The target is an HTH HARE-type domain-containing protein from Eubacteriales, possibly just one domain of it: MSEFDQFLDIQREIAEATLKIIDKYKGEEAPKKQRTYKLNLVEDILRSAGKPLHISEIIEIAERRFNVTLERDSIVSALVKKVKVGQKFIRTAPNTFSLKKGDGHD

The starting binder is a nanobody (VHH): QVQLQESGGGLVQPGGSLRLSCAASGTTFSDNFTGWYRQAPGKERELVASITPKGTISYAESVEGRFTISRDNVKNTLYLQMNSLKPEDTAMYYCRDYSEDSWGQGTQVTVSS

Backbone model:
Amino acid sequence: MSEFDQFLDIQREIAEATLKIIDKYKGEEAPKKQRTYKLNLVEDILRSAGKPLHISEIIEIAERRFNVTLERDSIVSALVKKVKVGQKFIRTAPNTFSLKKGDGHD
Amino acid sequence: QVQLQESGGGLVQPGGSLRLSCAASGTTFSDNFTGWYRQAPGKERELVASITPKGTISYAESVEGRFTISRDNVKNTLYLQMNSLKPEDTAMYYCRDYSEDSWGQGTQVTVSS
Repeated sequence: MSEFDQFLDIQREIAEATLKIIDKYKGEEAPKKQRTYKLNLVEDILRSAGKPLHISEIIEIAERRFNVTLERDSIVSALVKKVKVGQKFIRTAPNTFSLKKGDGHD
Repeated sequence: QVQLQESGGGLVQPGGSLRLSCAASGTTFSDNFTGWYRQAPGKERELVASITPKGTISYAESVEGRFTISRDNVKNTLYLQMNSLKPEDTAMYYCRDYSEDSWGQGTQVTVSS
């Protein structure tokens, strides 16, 4: 990598940091709460369904009913983490999730 | 601690209007994904309307064109303007905050001649 390429990489990094600051002042950067709501939305989707849903169905419902785009890999990763620690969700088949017994319909 | 307080329910004739309010404390609604649900007797709780933190709004098909969700960030209050009310709109209406995983206590709306 040339010294000029390294200079351009640094300038790009500064520009990206400036854009993040601007987004923060405008209130456009997504806070932790905004990312957390996606799992709570999935929980409500599964509760309303009352049965296991494939991730493709969950994403379709989020788009159709809530006008929310769930990125598949991100939401699957988040769900799998909750399943591994035994919180709120279970995996009943590949890419298929439901609520743990005692969540949602008590 | 987060508290959601609904108000504005009541008895109204078909074709009438009501405005529901949900006042929040312990959170800032403008940062949150929020909405309204309703539950009629003998039926499952269903989504009525929602608004994302970015301001993207969604409605159930059964209420689209008649109901309007909005937010007053100064008062930290979520609203549901309900026009052209029908007997089928009779239900307990609940405020939902997905970001805080919180529900309000509900306010009754009854549409009857």

Residues are numbered sequentially along each chain, not by an antibody scheme. The site spans the target's helical residues Y37, N40, L41, D44, R65 and F66, with N67, V68 and K88 in loops. The binder meets it with all three CDRs and framework residue L47. Every structure and outcome here comes from computation, not measurement. Each mutant is made from, and compared with, the running best, initially the starting binder.

Is P53R in the binder's CDR2 bad news for binding?

Prediction: Yes, binding suffers. Proline rests against target Y37, while the arginine mutant has no reliable placement. A compact, rigid residue may suit this spot better than a long, charged one. The starting binder remains the running best.

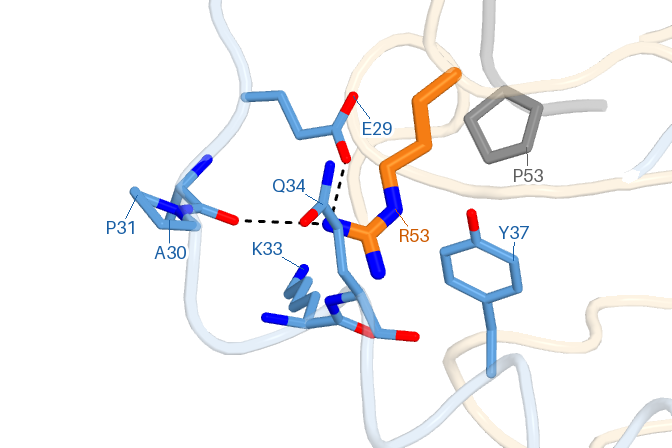
P53R near target K33, Q34 and Y37, with the old side chain gray, the new one orange and target residues blue. The close-ups each come from a single predicted structure, whose polar contacts are dashed; the text goes by what most predictions agree on, which may be fewer bonds.

Statement: T28R in CDR1 with S99H in CDR3 would impair recognition of the target. True?

Prediction: True, recognition would be impaired. Binder T28 grazes target K33 and binder S99 lies against it, but the mutant cannot be placed with confidence. Arginine near lysine could be repulsive, though neither change is tested alone. Both are dropped.

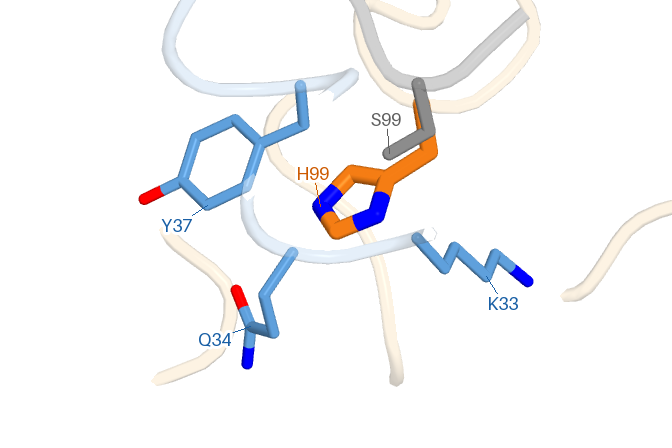
S99H near target K33, Q34 and Y37.

Could K54R in CDR2 give the binder a tighter hold on the target?

Prediction: No, a looser hold, and the pose becomes uncertain. The lysine has no lasting target contact and arginine keeps its charge, so the contacts do not explain this. K54 stays.

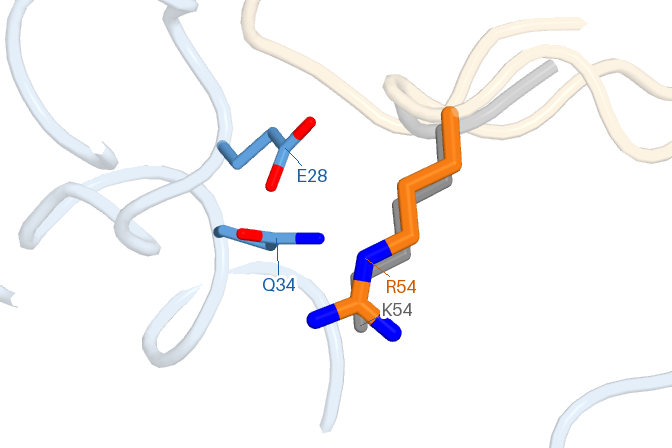
K54R near target E28 and Q34, with the mutant laid onto the earlier pose.

Which direction does affinity move with S99N in CDR3?

Prediction: Upward. Serine touches target K33; asparagine instead hydrogen-bonds to the backbone of target R35 and leans on target Y37. Its longer, amide-tipped side chain probably reaches partners that serine cannot. This mutant becomes the running best.

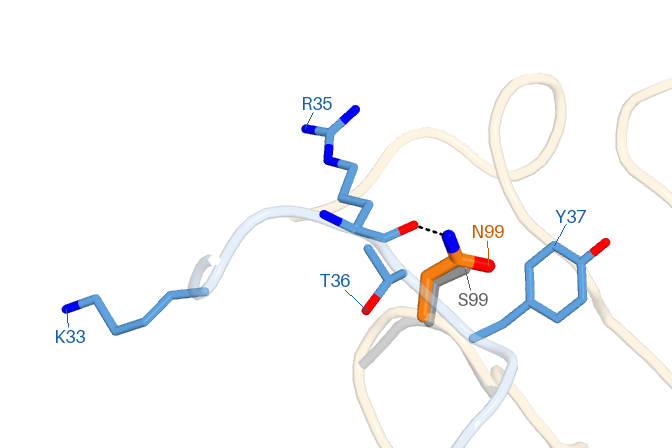
S99N near target K33, R35 and Y37.

Say what S50A and S58P, both in CDR2, do to the interaction.

Prediction: Nothing notable; the interaction holds. Alanine loses serine's faint touch on target F66. Proline keeps position 58 against F66 but cannot make serine's hydrogen bond to the target's R65 backbone. The pose shifts: binder E44 gains a salt bridge to target R47, binder T52 and T56 settle against F66, and binder F33 leaves target V68. Gains and losses may cancel, and neither change is kept.

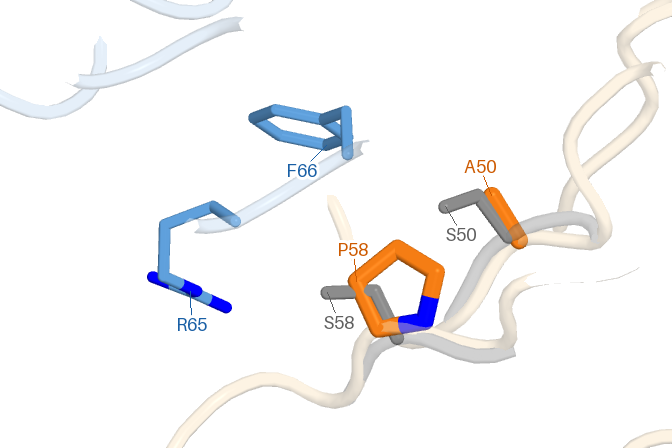
S58P and S50A near target R65 and F66, with the old binder laid onto the new pose.

Does T52F in CDR2 with Y98H in CDR3 improve binding, or is the pair a liability?

Prediction: It's a liability. Where threonine only brushes target F66 and V68, phenylalanine presses on target Y37, N67 and V68. Histidine keeps tyrosine's hydrogen bonds to target N40 and D44 but no longer packs against them. The smaller ring may fill the site less well, though either change could be responsible. Both are discarded.

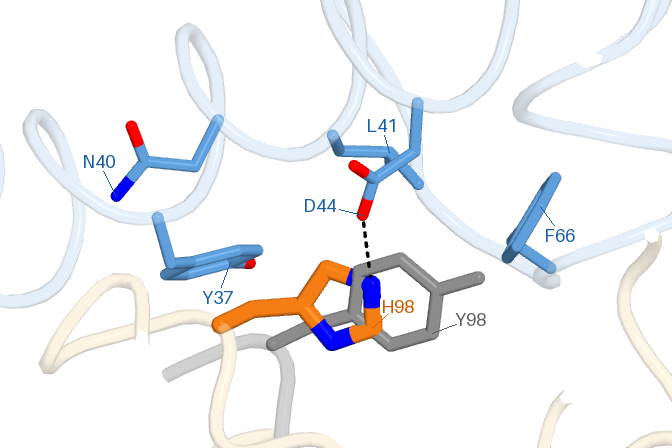
Y98H near target Y37, N40, L41, D44 and F66.

Are Y98W and D101N, both in CDR3, bad news for binding?

Prediction: No, good news: binding rises. Tryptophan retains the hydrogen bonds to target N40 and D44 and stays against N40 and L41, trading packing with target Y37 and D44 for F66. Asparagine still touches N40, but sheds both aspartate's salt bridge to target K88 and its like-charge encounter with target E43. The broader ring, the relief from repulsion, or both may help. The pair joins the running best.

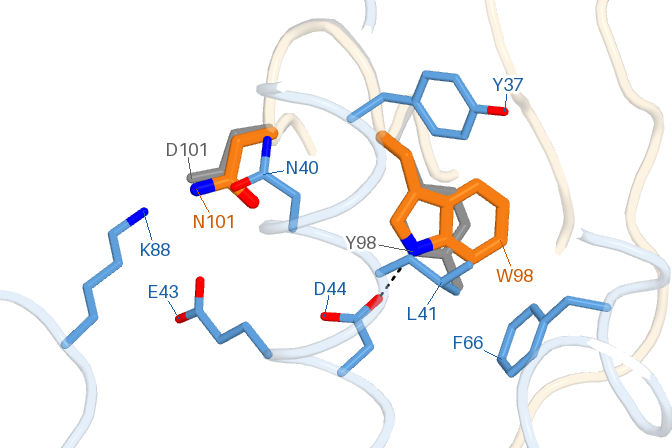
Y98W and D101N near target N40, L41, E43, D44, F66 and K88.

Statement: S58F in CDR2 would impair recognition of the target. True?

Prediction: True, recognition would be badly impaired. Phenylalanine lies against target R65 and F66 without serine's hydrogen bond to the R65 backbone, and binder T56 loses target N67. The proline mutant tolerates losing that bond, so bulk that unsettles CDR2 in these surroundings is the likelier cause. The running best is unchanged.

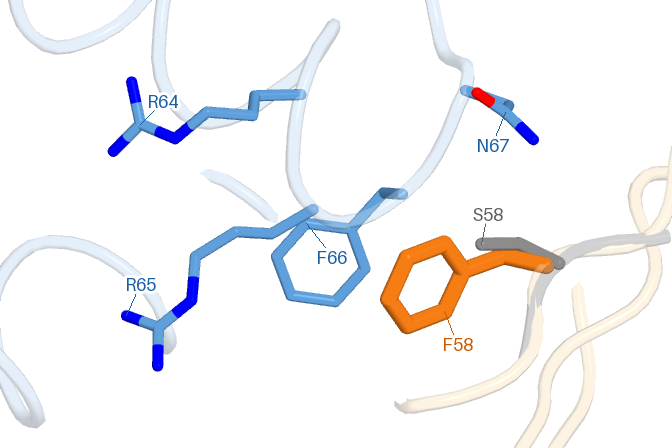
S58F near target R65, F66 and N67, with the old binder laid onto the new pose.

Could S58W give the binder a tighter hold?

Prediction: No, a much looser hold. Tryptophan hydrogen-bonds to the target's R64 backbone and rests on R65, giving up serine's R65 bond and F66 contact. Binder I57 also loses a backbone hydrogen bond to target N67. Again, a large ring seems to disturb its neighbours, and it is not kept.

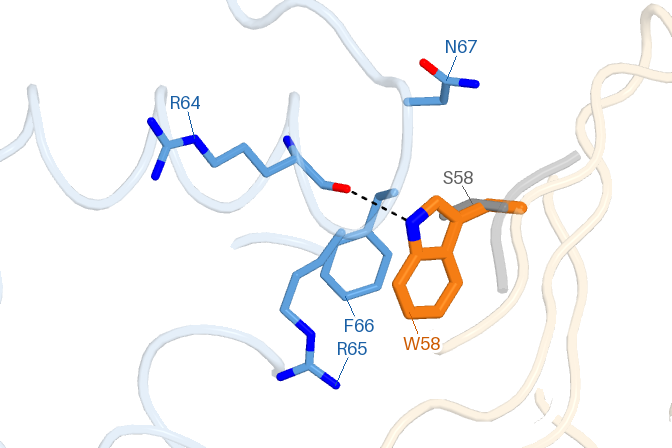
S58W near target R64, R65, F66 and N67.

Which direction does affinity move with F33W in CDR1 and N99T in CDR3?

Prediction: Sharply downward. Binder F33 nestles among target Y37, L41, F66 and V68, whereas tryptophan reaches only Y37. Threonine moves position 99 from target Y37 to K33, and binder S58 loses target F66. Tryptophan may be too large for this hydrophobic patch, but the pair leaves the cause open. Neither change stays.

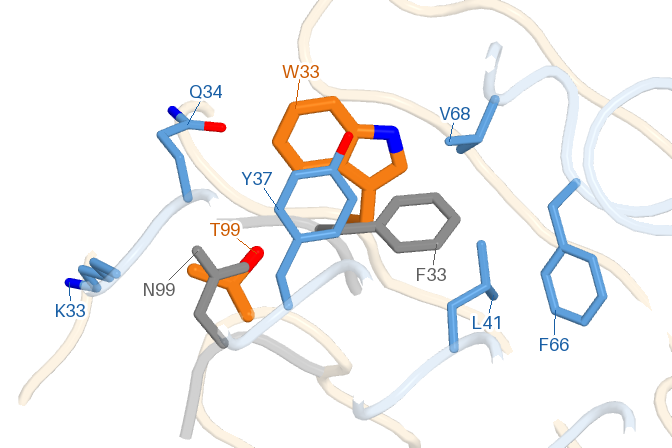
F33W and N99T near target K33, Y37, L41, F66 and V68.

Say what F33T in CDR1 does to the interaction.

Prediction: It loosens the interaction greatly, and no dependable pose emerges. Threonine is probably too short and polar to replace phenylalanine against target Y37, L41, F66 and V68. The change is dropped.

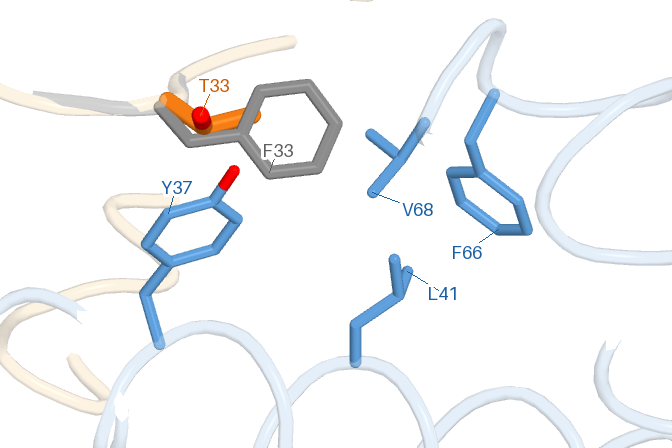
F33T near target Y37, L41, F66 and V68, with the mutant laid onto the earlier pose.

Does D31L in CDR1 with N101V in CDR3 improve binding, or is the pair a liability?

Prediction: It's a serious liability. Binder D31 skims target K33 and binder N101 sits against target N40; the mutant has no trustworthy placement. Both changes put hydrophobic groups beside polar partners, which may be the problem, but their effects cannot be separated. Both are set aside.

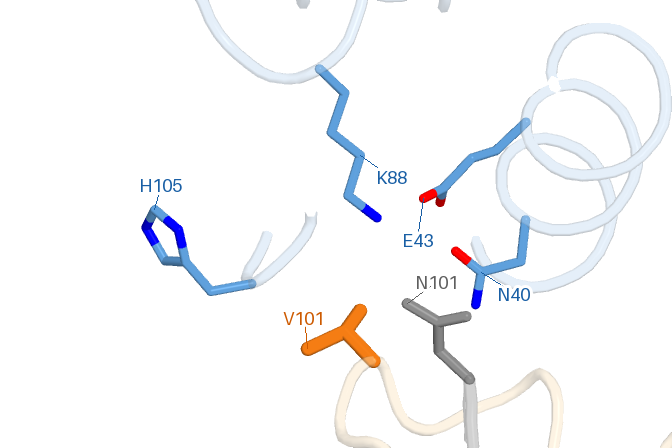
N101V near target N40, E43 and K88.

Is T56K in CDR2 bad news for binding?

Prediction: No, binding rises. Threonine and lysine both lie against target N67, so the contacts offer no clear explanation. K56 enters the running best.

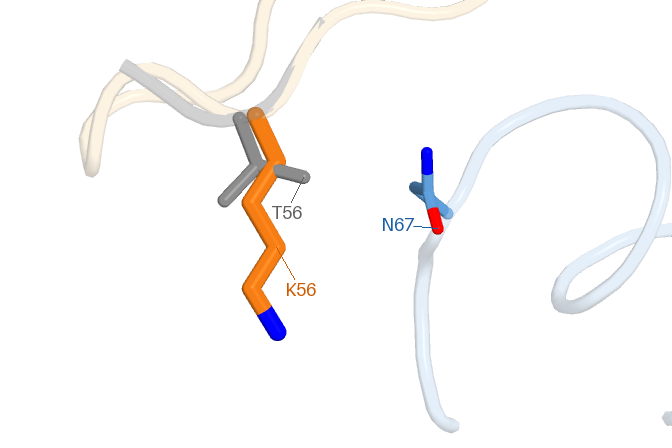
T56K near target N67.

Statement: F33L in CDR1 with S58F in CDR2 would impair recognition of the target. True?

Prediction: Not true; recognition would improve. Leucine keeps target Y37, L41 and V68 but releases F66. Binder F58 rests on target R65, without serine's hydrogen bond or F66 contact. Binder S50 now bonds to the R65 backbone instead, and binder T52 meets target N67. S58F alone is strongly unfavorable in the earlier binder, so context seems to matter: L33, or the K56 added since, may let CDR2 accommodate the ring. Both changes are carried forward.

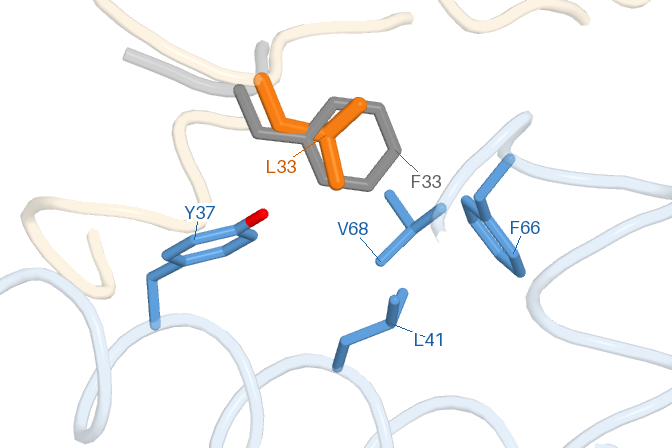
F33L near target Y37, L41, F66 and V68.

Could L33W in CDR1 give the binder a tighter hold?

Prediction: No, a far looser hold, with no convincing pose. Leucine fits against target Y37, L41 and V68. Tryptophan, now tested alone, likely overfills that space. L33 stays.

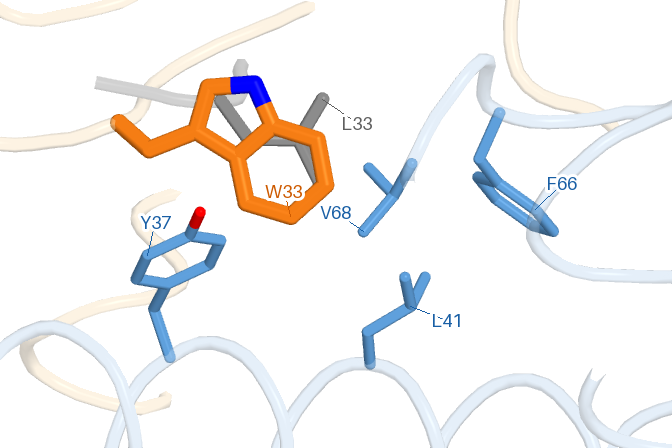
L33W near target Y37, L41, F66 and V68.

Which direction does affinity move with L33A in CDR1 and R96L in CDR3?

Prediction: Steeply downward, and the binder's placement is unresolved. Alanine has little to offer target Y37, L41 and V68, and leucine cannot make arginine's salt bridge to target D44. Either loss could account for the result. Both changes are dropped.

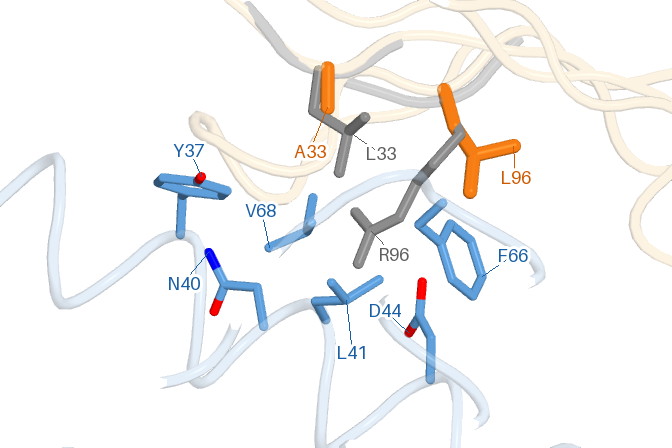
L33A and R96L near target Y37, L41, D44 and V68, with the mutant laid onto the earlier pose.

Say what I57W in CDR2 does to the interaction.

Prediction: Nothing notable; it holds steady. Isoleucine makes only glancing contact with target N67, and the mutant forms a backbone hydrogen bond to it. That bond needs no particular side chain, so the ring seems to add little. I57 is retained.

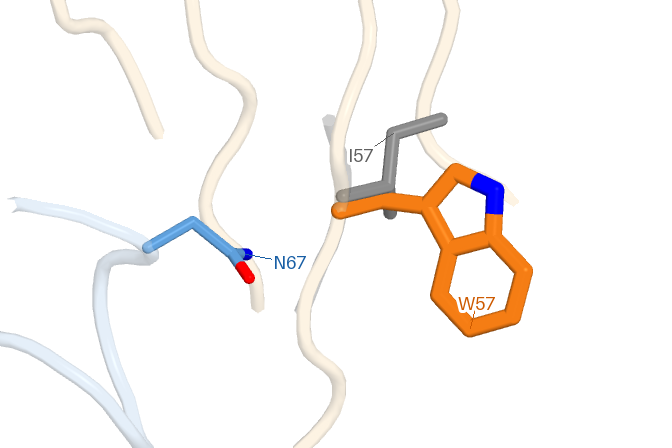
I57W near target N67.

Does W98L in CDR3 improve binding, or is it a liability?

Prediction: It's a major liability. Leucine keeps the backbone hydrogen bond to target N40 and still touches target L41 and F66, but loses the packing against N40 and the hydrogen bond to target D44. Binder L33 also loses target V68, and binder T52 loses target N67. Hydrophobicity alone appears insufficient here, and W98 stays.

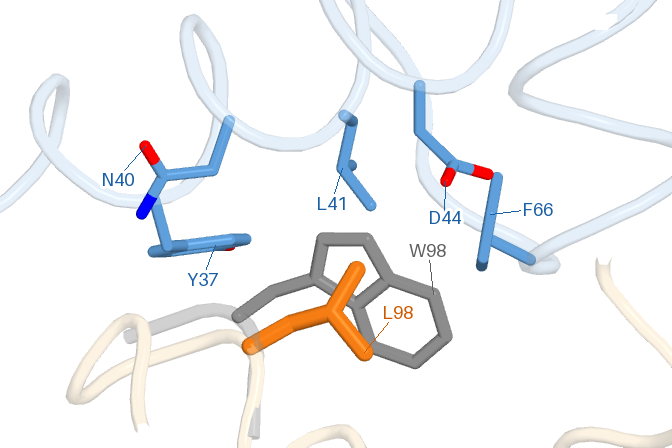
W98L near target N40, L41, D44 and F66.

The overall best carries F33L, T56K, S58F, Y98W, S99N and D101N. It is predicted to bind far better than the starting binder, with a confidently modelled interface: QVQLQESGGGLVQPGGSLRLSCAASGTTFSDNLTGWYRQAPGKERELVASITPKGKIFYAESVEGRFTISRDNVKNTLYLQMNSLKPEDTAMYYCRDWNENSWGQGTQVTVSS

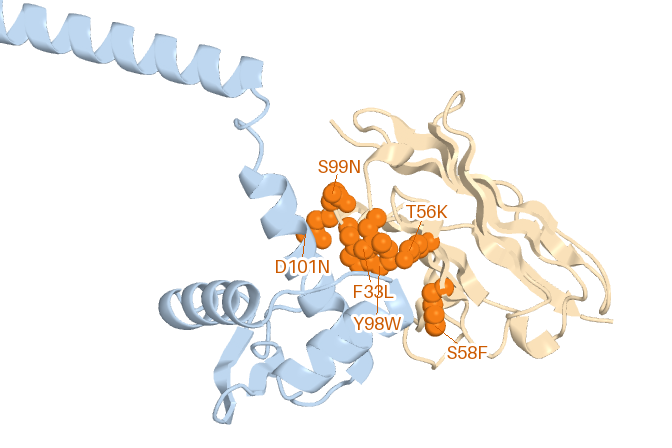
The whole final complex, with the target pale blue, the binder pale orange and side chains that differ from the start as orange spheres.

The predictions favor a binder that covers the target's hydrophobic patch and pairs with its polar rim. Binder position 33 suits a medium-sized hydrophobic side chain, leucine or phenylalanine, against target Y37, L41 and V68. Position 98 suits a large aromatic able to donate a hydrogen bond, with tryptophan spanning target N40, L41, D44 and F66. Binder R96 supplies a salt bridge to D44, though it is never changed alone. Neutral amides at binder positions 99 and 101 sit well against target Y37 and N40.

Along target R65 to N67, the favored arrangement uses binder L47, T52 and K56 for packing, and S50 for a hydrogen bond to the target backbone. Phenylalanine at binder position 58 is favored only in the company of L33 and K56, and position 57 tolerates bulk without benefit.

The predictions disfavor tryptophan or a small side chain at binder position 33, leucine at 98, arginine at 53 or 54, and a large ring at 58 in its original surroundings.